TlpA family protein disulfide reductase from Ottowia sp.: edits to an antibody Fv

The target is a TlpA family protein disulfide reductase from Ottowia sp.
Target sequence: MLPSLSFSQHDIKTWRQSSSMPPLKATDLNGREWNLADLKGQSVLLNFWATWCAPCKEEMPTLQTLHELGEADLVLLTVNVRESMPHVQRYARSTGLTLPILPDPKGVIAKAWGIVVYPSTLLIDTTGTPRQIVTGAVDWSGSEALGWLRALRQPAR
Starting Fv, the first parent sequence: VH: QVQLQQPGAELVKPGASVKLSCKASGYTFTDYFMHWVKQRPGRGLEWIGRIYPKLDYTAYNEKFKSKATLTVDKPSSTAYMALSSLTSADSAVYYCARQAPFLGGLLDYWGQGTTLTVSS VL: QAVVTQESALTTSPGETVTLTCRSSTGVDLAGVDVNWVQEKPDHLFTGLIGGTSNRLPGVPARFSGSLIGDKAALTITGGQTEDEAIYFCALRIPPLQVFGGGTKLTVL
Every structure and every change in binding described here is computed by a model that judges predicted interfaces; none of it is measured.

1. The edit is VH Leu55Ala, in CDR-H2 (numbering runs sequentially along each chain). In the parent sequence, Leu55 packs against target Ser143 and Leu146. The mutant is computed to be strongly unfavorable, and the parent stays. The model finds no dependable placement for it, so no new contacts can be read. Ala is probably too small to fill the space Leu occupies.

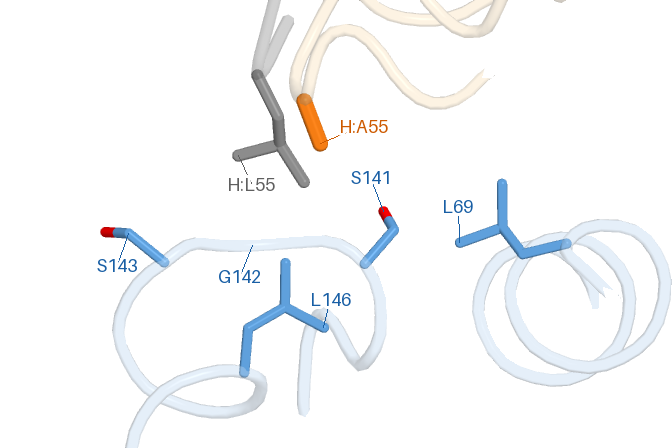
Close-up of VH Leu55Ala, with the old side chain in gray, the new one in orange and target residues, including Leu69, Ser143 and Leu146, in blue. These views use one predicted model apiece and draw its polar contacts as dashes; a bond that most other predictions lack is treated as absent in the text.

2. The edit is VH Tyr52Trp, also in CDR-H2. Tyr52 lies against target Thr65, Leu69 and Ser141, and hydrogen-bonds to Ser141. The modelled interaction gets much weaker, so the edit is dropped. Again the pose is not reliable enough to show what Trp touches. Trp stays aromatic but is bulkier and lacks the Tyr hydroxyl, which may be why it suits this spot poorly.

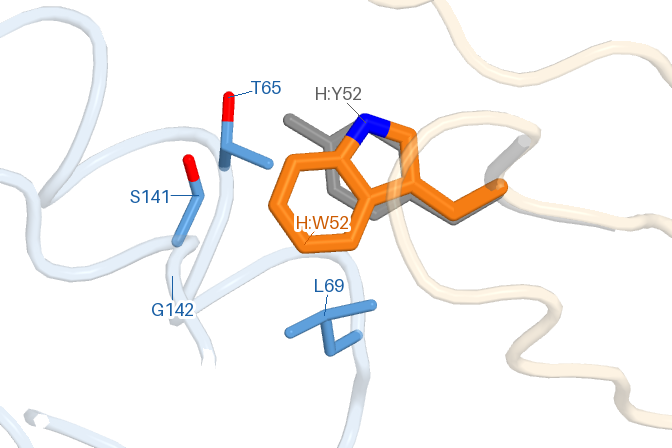
VH Tyr52Trp laid onto the earlier design's pose, near target Thr65, Leu69, Ser141 and Gly142.

3. Two VL edits come together: Leu57Ile in CDR-L2 and Leu97Tyr in CDR-L3. Neither Leu has a steady contact with the target. The mutant is predicted to stabilize the complex, and both edits carry forward into a new parent sequence. Ile57 and Tyr97 do not reach the target steadily either, so the contacts leave the gain unexplained, and it cannot be divided between the two.

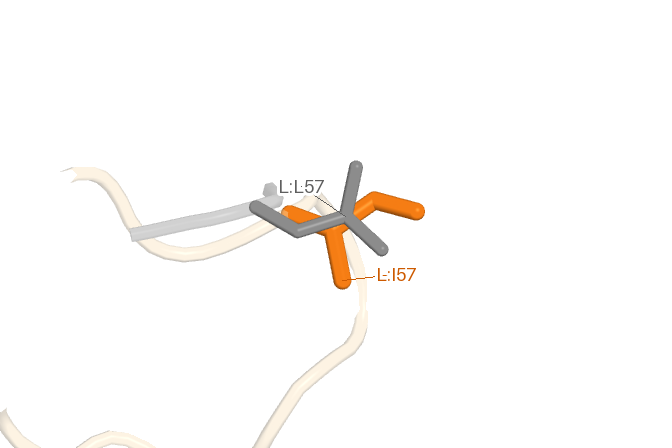
Close-up of VL Leu57Ile, with no target residue near enough to be drawn.

4. This mutant combines VH Lys54Gly (CDR-H2), VH Gly104Pro (CDR-H3) and VL Asp34Ala (CDR-L1). Lys54 forms a salt bridge with target Asp139 and a hydrogen bond to Ser141. Gly104 only grazes Glu68, Gly96 and Thr98. Asp34 packs on Thr98 but sits near Glu68, a like charge. The combination is expected to hurt badly, and the parent stays. No trustworthy pose emerges. Losing the Lys charge opposite Asp139 is a plausible contributor, though no single edit is isolated.

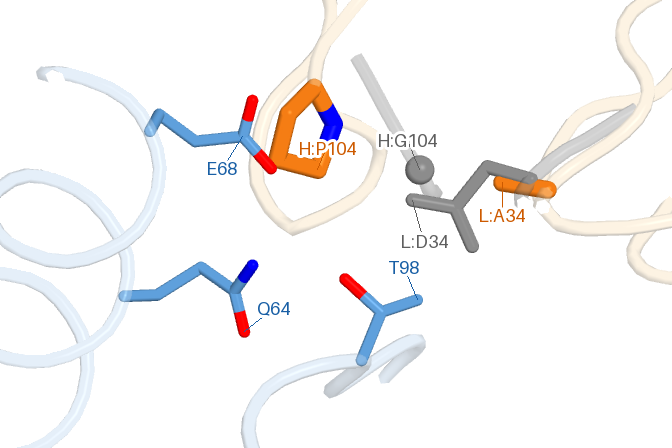
VH Gly104Pro and VL Asp34Ala laid onto the earlier design's pose, near target Gln64, Glu68 and Thr98.

5. The edit is VH Ala100Ser, in CDR-H3, where Ala100 makes no steady target contact. The mutant scores below the parent sequence in the model, and Ala100 is kept. Ser100 does not touch the target either, but contacts move elsewhere. The VH Arg50 side chain switches its hydrogen bond from the backbone of target Leu69 to that of Glu68, VH Tyr57 gains one to Arg150, and VH Leu103 gains a backbone pairing with Thr95. VL Pro95 loses its packing on His67, while VL Asp34 no longer crowds Glu68. This mixture does not account for the predicted loss.

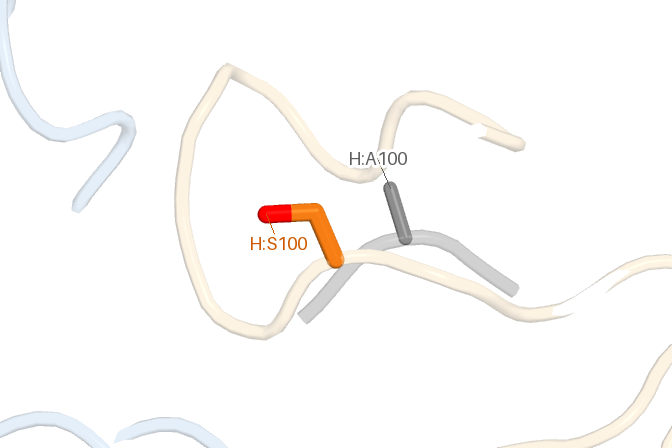
Close-up of VH Ala100Ser, with no target residue near enough to be drawn.

6. Three edits arrive together: VH Arg50Gly (CDR-H2), VL Val28Ala and VL Ala31Pro (both CDR-L1). The Arg50 side chain hydrogen-bonds to the backbone of target Leu69, Val28 has no steady contact, and Ala31 just brushes Asn30. The mutant is computed to be favorable, and all three edits join the parent sequence. Gly50 and Ala28 make no steady contact, while Pro31 now packs on target Asn30, Gly31 and Arg32. The side chain of VL Arg93 also gains a hydrogen bond to the backbone of Glu68, and VL Asp34 no longer sits close to that acid. The added contacts may outweigh the one lost at Arg50, but the edits are not separated.

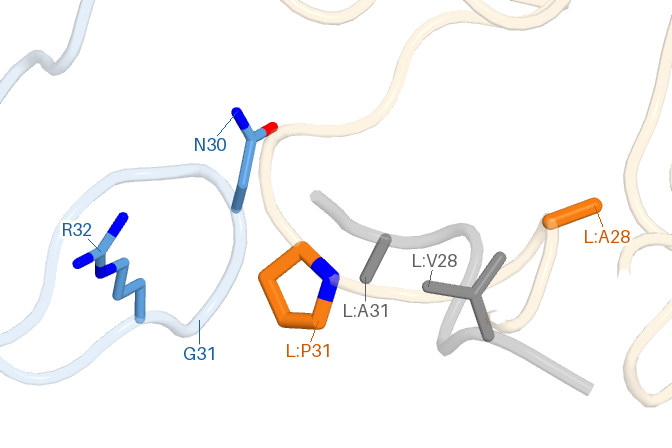
Close-up of VL Ala31Pro and Val28Ala, near target Asn30, Gly31 and Arg32.

7. The edits are VH Tyr57Arg (CDR-H2) and VL Pro95Ala (CDR-L3). Tyr57 packs on target Leu69, Glu71 and Leu146 and hydrogen-bonds to Glu71; Pro95 packs on His67 and Glu68. The pair is predicted to destabilize the complex severely, so neither is kept. Arg57 does form a salt bridge with Glu71, but Ala95 keeps only Glu68, the pose shifts, and VL Arg93 loses its hydrogen bond to the Glu68 backbone. One new charge pair probably does not repay the lost packing.

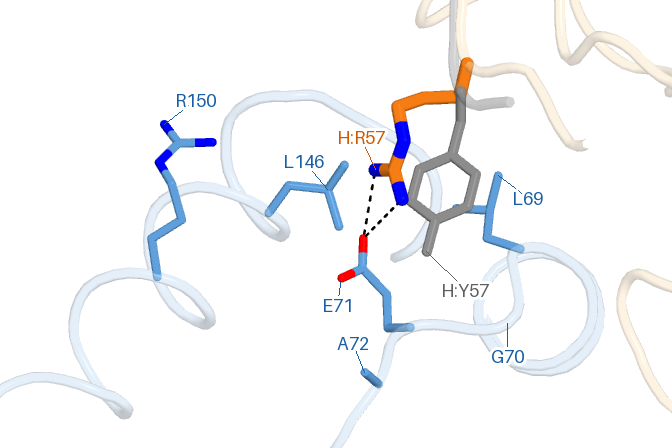
Close-up of VH Tyr57Arg, near target Leu69, Glu71, Leu146 and Arg150.

8. VH Leu55 is edited again, this time Leu55Asn. In the current parent sequence it packs on target Gly142 and Ser143. The mutant scores far below the parent by the model's reckoning, and Leu55 remains. Its pose is too uncertain to assign contacts. Asn is polar where Leu is greasy, so it probably packs less well here.

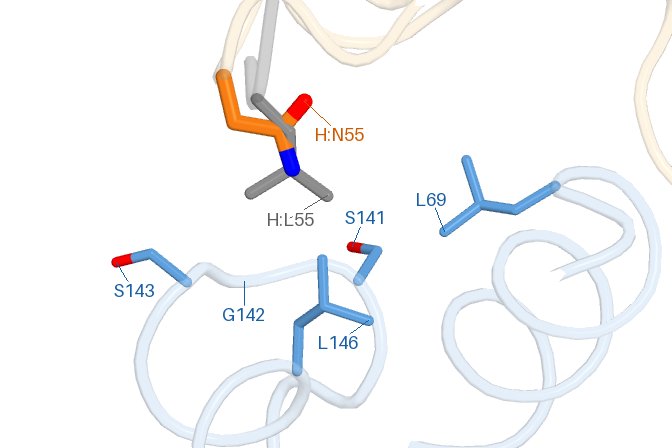
VH Leu55Asn laid onto the earlier design's pose, near target Leu69, Gly142, Ser143 and Leu146.

9. Two CDR-H2 edits are made at once, VH Tyr52Glu and VH Tyr57Ala. Tyr52 packs on target Thr65, Leu69 and Ser141 with a hydrogen bond to Ser141; Tyr57 covers Leu69, Glu71 and Leu146 and hydrogen-bonds to Glu71. The modelled interaction becomes much weaker, and both Tyr residues stay. The model offers no firm pose. Removing two aromatic rings from the surface around Leu69 likely costs packing, though the share of each is unknown.

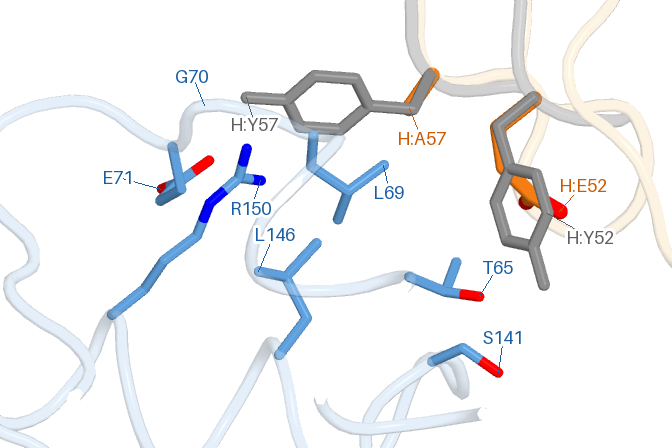
VH Tyr57Ala and Tyr52Glu laid onto the earlier design's pose, near target Thr65, Leu69, Glu71, Ser141 and Leu146.

10. VH Ala100Ser returns, now in a parent sequence that carries the edits from paragraph 6. Ala100 still has no steady target contact. This time the edit is expected to help, and Ser100 is carried forward. It does not touch the target itself, but neighboring VH Pro101 gains a backbone hydrogen bond to target Gln64 and packs on Thr65, while VH Phe102 gives up Thr95. The effect may be an indirect one on the loop, dependent on the surrounding sequence.

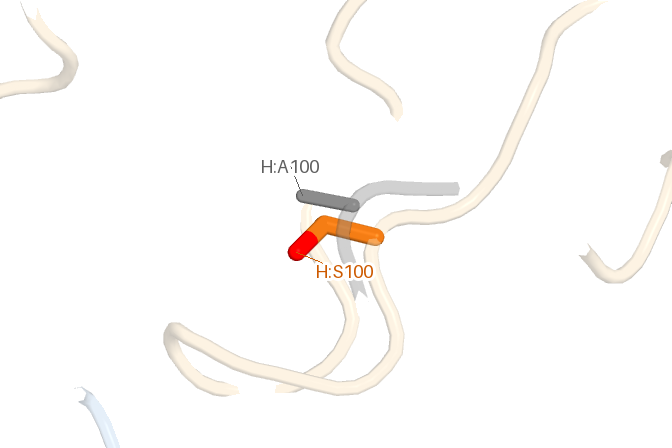
Close-up of VH Ala100Ser in the later parent sequence, with no target residue near enough to be drawn.

11. The edits are VH Gly105Pro (CDR-H3) and VL Asp34Ser (CDR-L1). Gly105 skims target Glu68, and Asp34 packs on Thr98. The mutant is computed to be unfavorable, and the parent is unchanged. Pro105 does pack on Glu68 and Thr98, but Ser34 hardly meets Thr98, VH Pro101 loses both its contacts, and VH Tyr57 lets go of Leu146. Rigid Pro may disturb the loop, though Asp34Ser could share the blame.

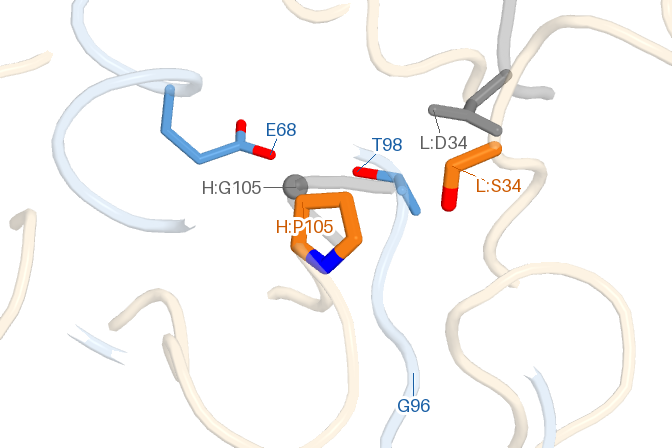
Close-up of VH Gly105Pro and VL Asp34Ser, near target Glu68, Gly96 and Thr98.

12. Two neighbors in CDR-H3 change, VH Leu103Glu and VH Gly104Asn. Leu103 pairs backbone to backbone with target Gly96, and Gly104 lightly touches Glu68 and Thr98. The mutant is predicted to destabilize the complex by a wide margin, so neither edit is adopted. No pose can be relied on. A new acid in a loop close to Glu68 may be unwelcome, but the effects of the two edits cannot be told apart.

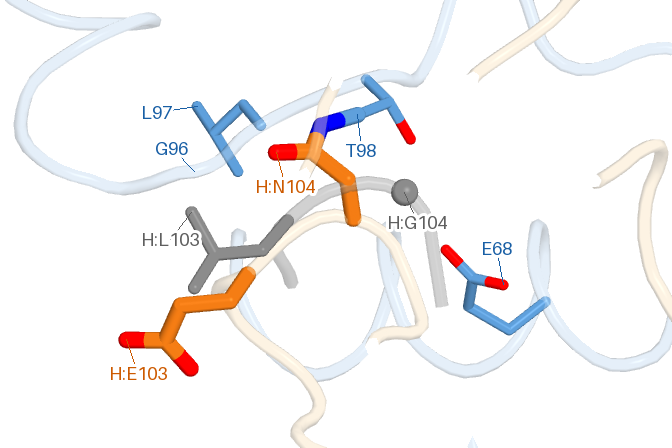
Close-up of VH Gly104Asn and Leu103Glu, near target Glu68, Gly96, Leu97 and Thr98.

13. Three edits are combined: VH Tyr52Arg (CDR-H2), VH Gly105Arg (CDR-H3) and VL Asp34Tyr (CDR-L1). Tyr52 keeps its packing on target Thr65, Leu69 and Ser141 and its hydrogen bond to Ser141; Gly105 skims Glu68; Asp34 packs on Thr98. The mutant is expected to hurt greatly, and the parent stands. The new contacts cannot be resolved. All three new side chains are larger, so crowding is possible, with no way to say where.

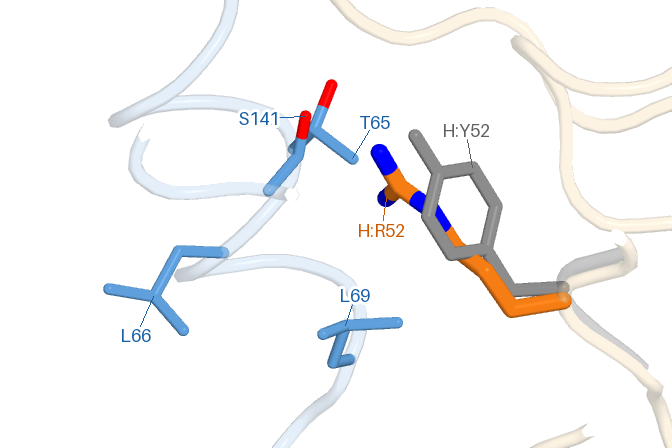
VH Tyr52Arg laid onto the earlier design's pose, near target Thr65, Leu66, Leu69 and Ser141.

14. The edits are VH Gln99Arg (CDR-H3), VL Pro31Ala and VL Asp34Ala (both CDR-L1). Gln99 hydrogen-bonds to target Glu68, Pro31 packs on Arg32, and Asp34 packs on Thr98. The modelled interaction weakens sharply, and none is kept. There is no dependable pose. Arg should suit an acid by charge, so the old contacts alone do not explain the size of the loss.

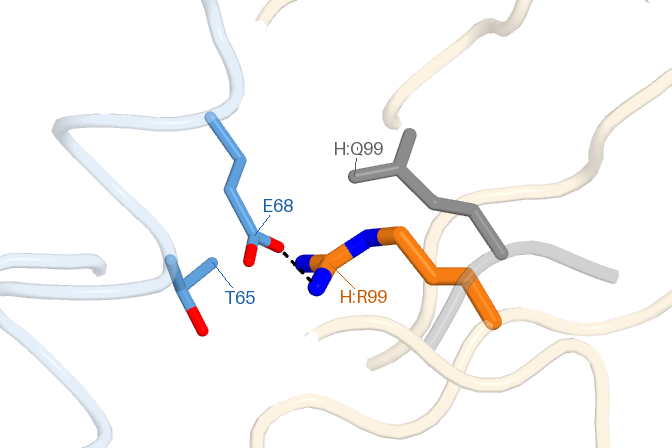
Close-up of VH Gln99Arg, near target Thr65 and Glu68.

15. The edits are VH Asp31Lys (CDR-H1) and VL Gln98Trp (CDR-L3). Neither original residue has a steady target contact. The mutant scores above the parent in the model, and both edits are carried forward. Lys31 and Trp98 make no steady contact either, and VL Asp34 stops packing on target Thr98. The contacts therefore do not explain the gain or show which edit brings it.

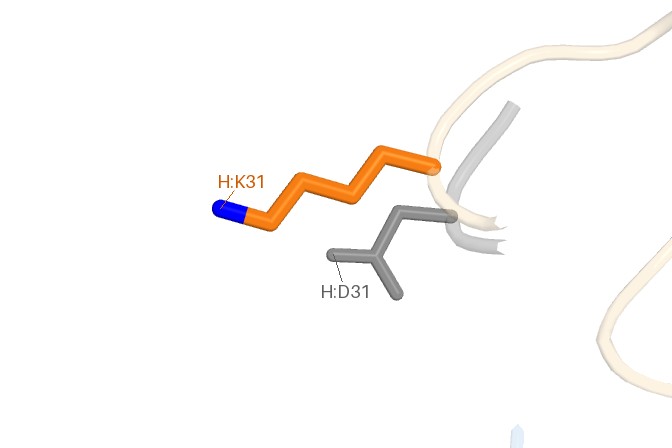
Close-up of VH Asp31Lys, with no target residue near enough to be drawn.

The mutant from paragraph 15 is the overall best, and it is predicted to bind far better than the starting Fv. It carries VH Asp31Lys, Arg50Gly and Ala100Ser, with VL Val28Ala, Ala31Pro, Leu57Ile, Leu97Tyr and Gln98Trp.
Final Fv: VH: QVQLQQPGAELVKPGASVKLSCKASGYTFTKYFMHWVKQRPGRGLEWIGGIYPKLDYTAYNEKFKSKATLTVDKPSSTAYMALSSLTSADSAVYYCARQSPFLGGLLDYWGQGTTLTVSS VL: QAVVTQESALTTSPGETVTLTCRSSTGADLPGVDVNWVQEKPDHLFTGLIGGTSNRIPGVPARFSGSLIGDKAALTITGGQTEDEAIYFCALRIPPYWVFGGGTKLTVL

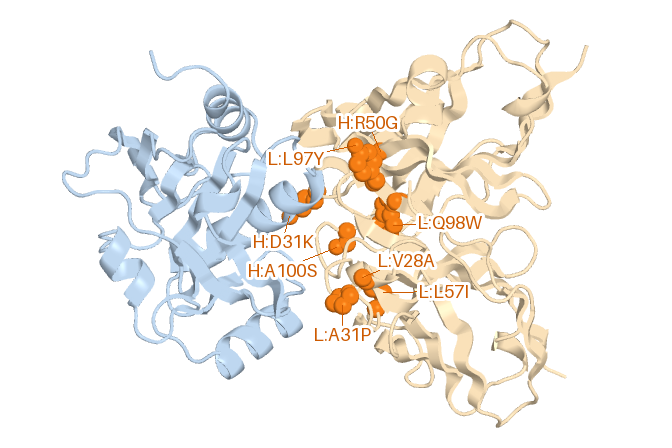
The whole final complex, with the target in pale blue, the binder in pale orange and the side chains that differ from the start as orange spheres.

What this target wants from a binder

The predictions favor a CDR-H2 that keeps its packing residues. VH Leu55 has the clearest case: Ala and Asn each fail alone, which points to a side chain both large and greasy beside target Ser143. VH Tyr52 should stay Tyr. Trp fails alone, and Glu and Arg fail in combinations. VH Tyr57 seems to need its aromatic packing on Leu69 and Leu146, since a salt bridge to Glu71 does not rescue Arg, but it is never tested alone. A positive charge at VH Lys54 suits Asp139, with the same caution.

Around target Glu68, VH Gln99 and VL Arg93 supply polar and charged contacts worth keeping. VL Asp34 looks awkward beside this acid, yet every mutant that replaces it scores lower, always with other edits present. In CDR-H3, avoid casual changes at VH Leu103, Gly104 and Gly105; all those tried fail, though only in combinations.

Finally, the predicted gains come largely from positions with little or no direct contact, and VH Ala100Ser changes from unfavorable to favorable as its surroundings change. Such edits merit retesting whenever the parent sequence changes.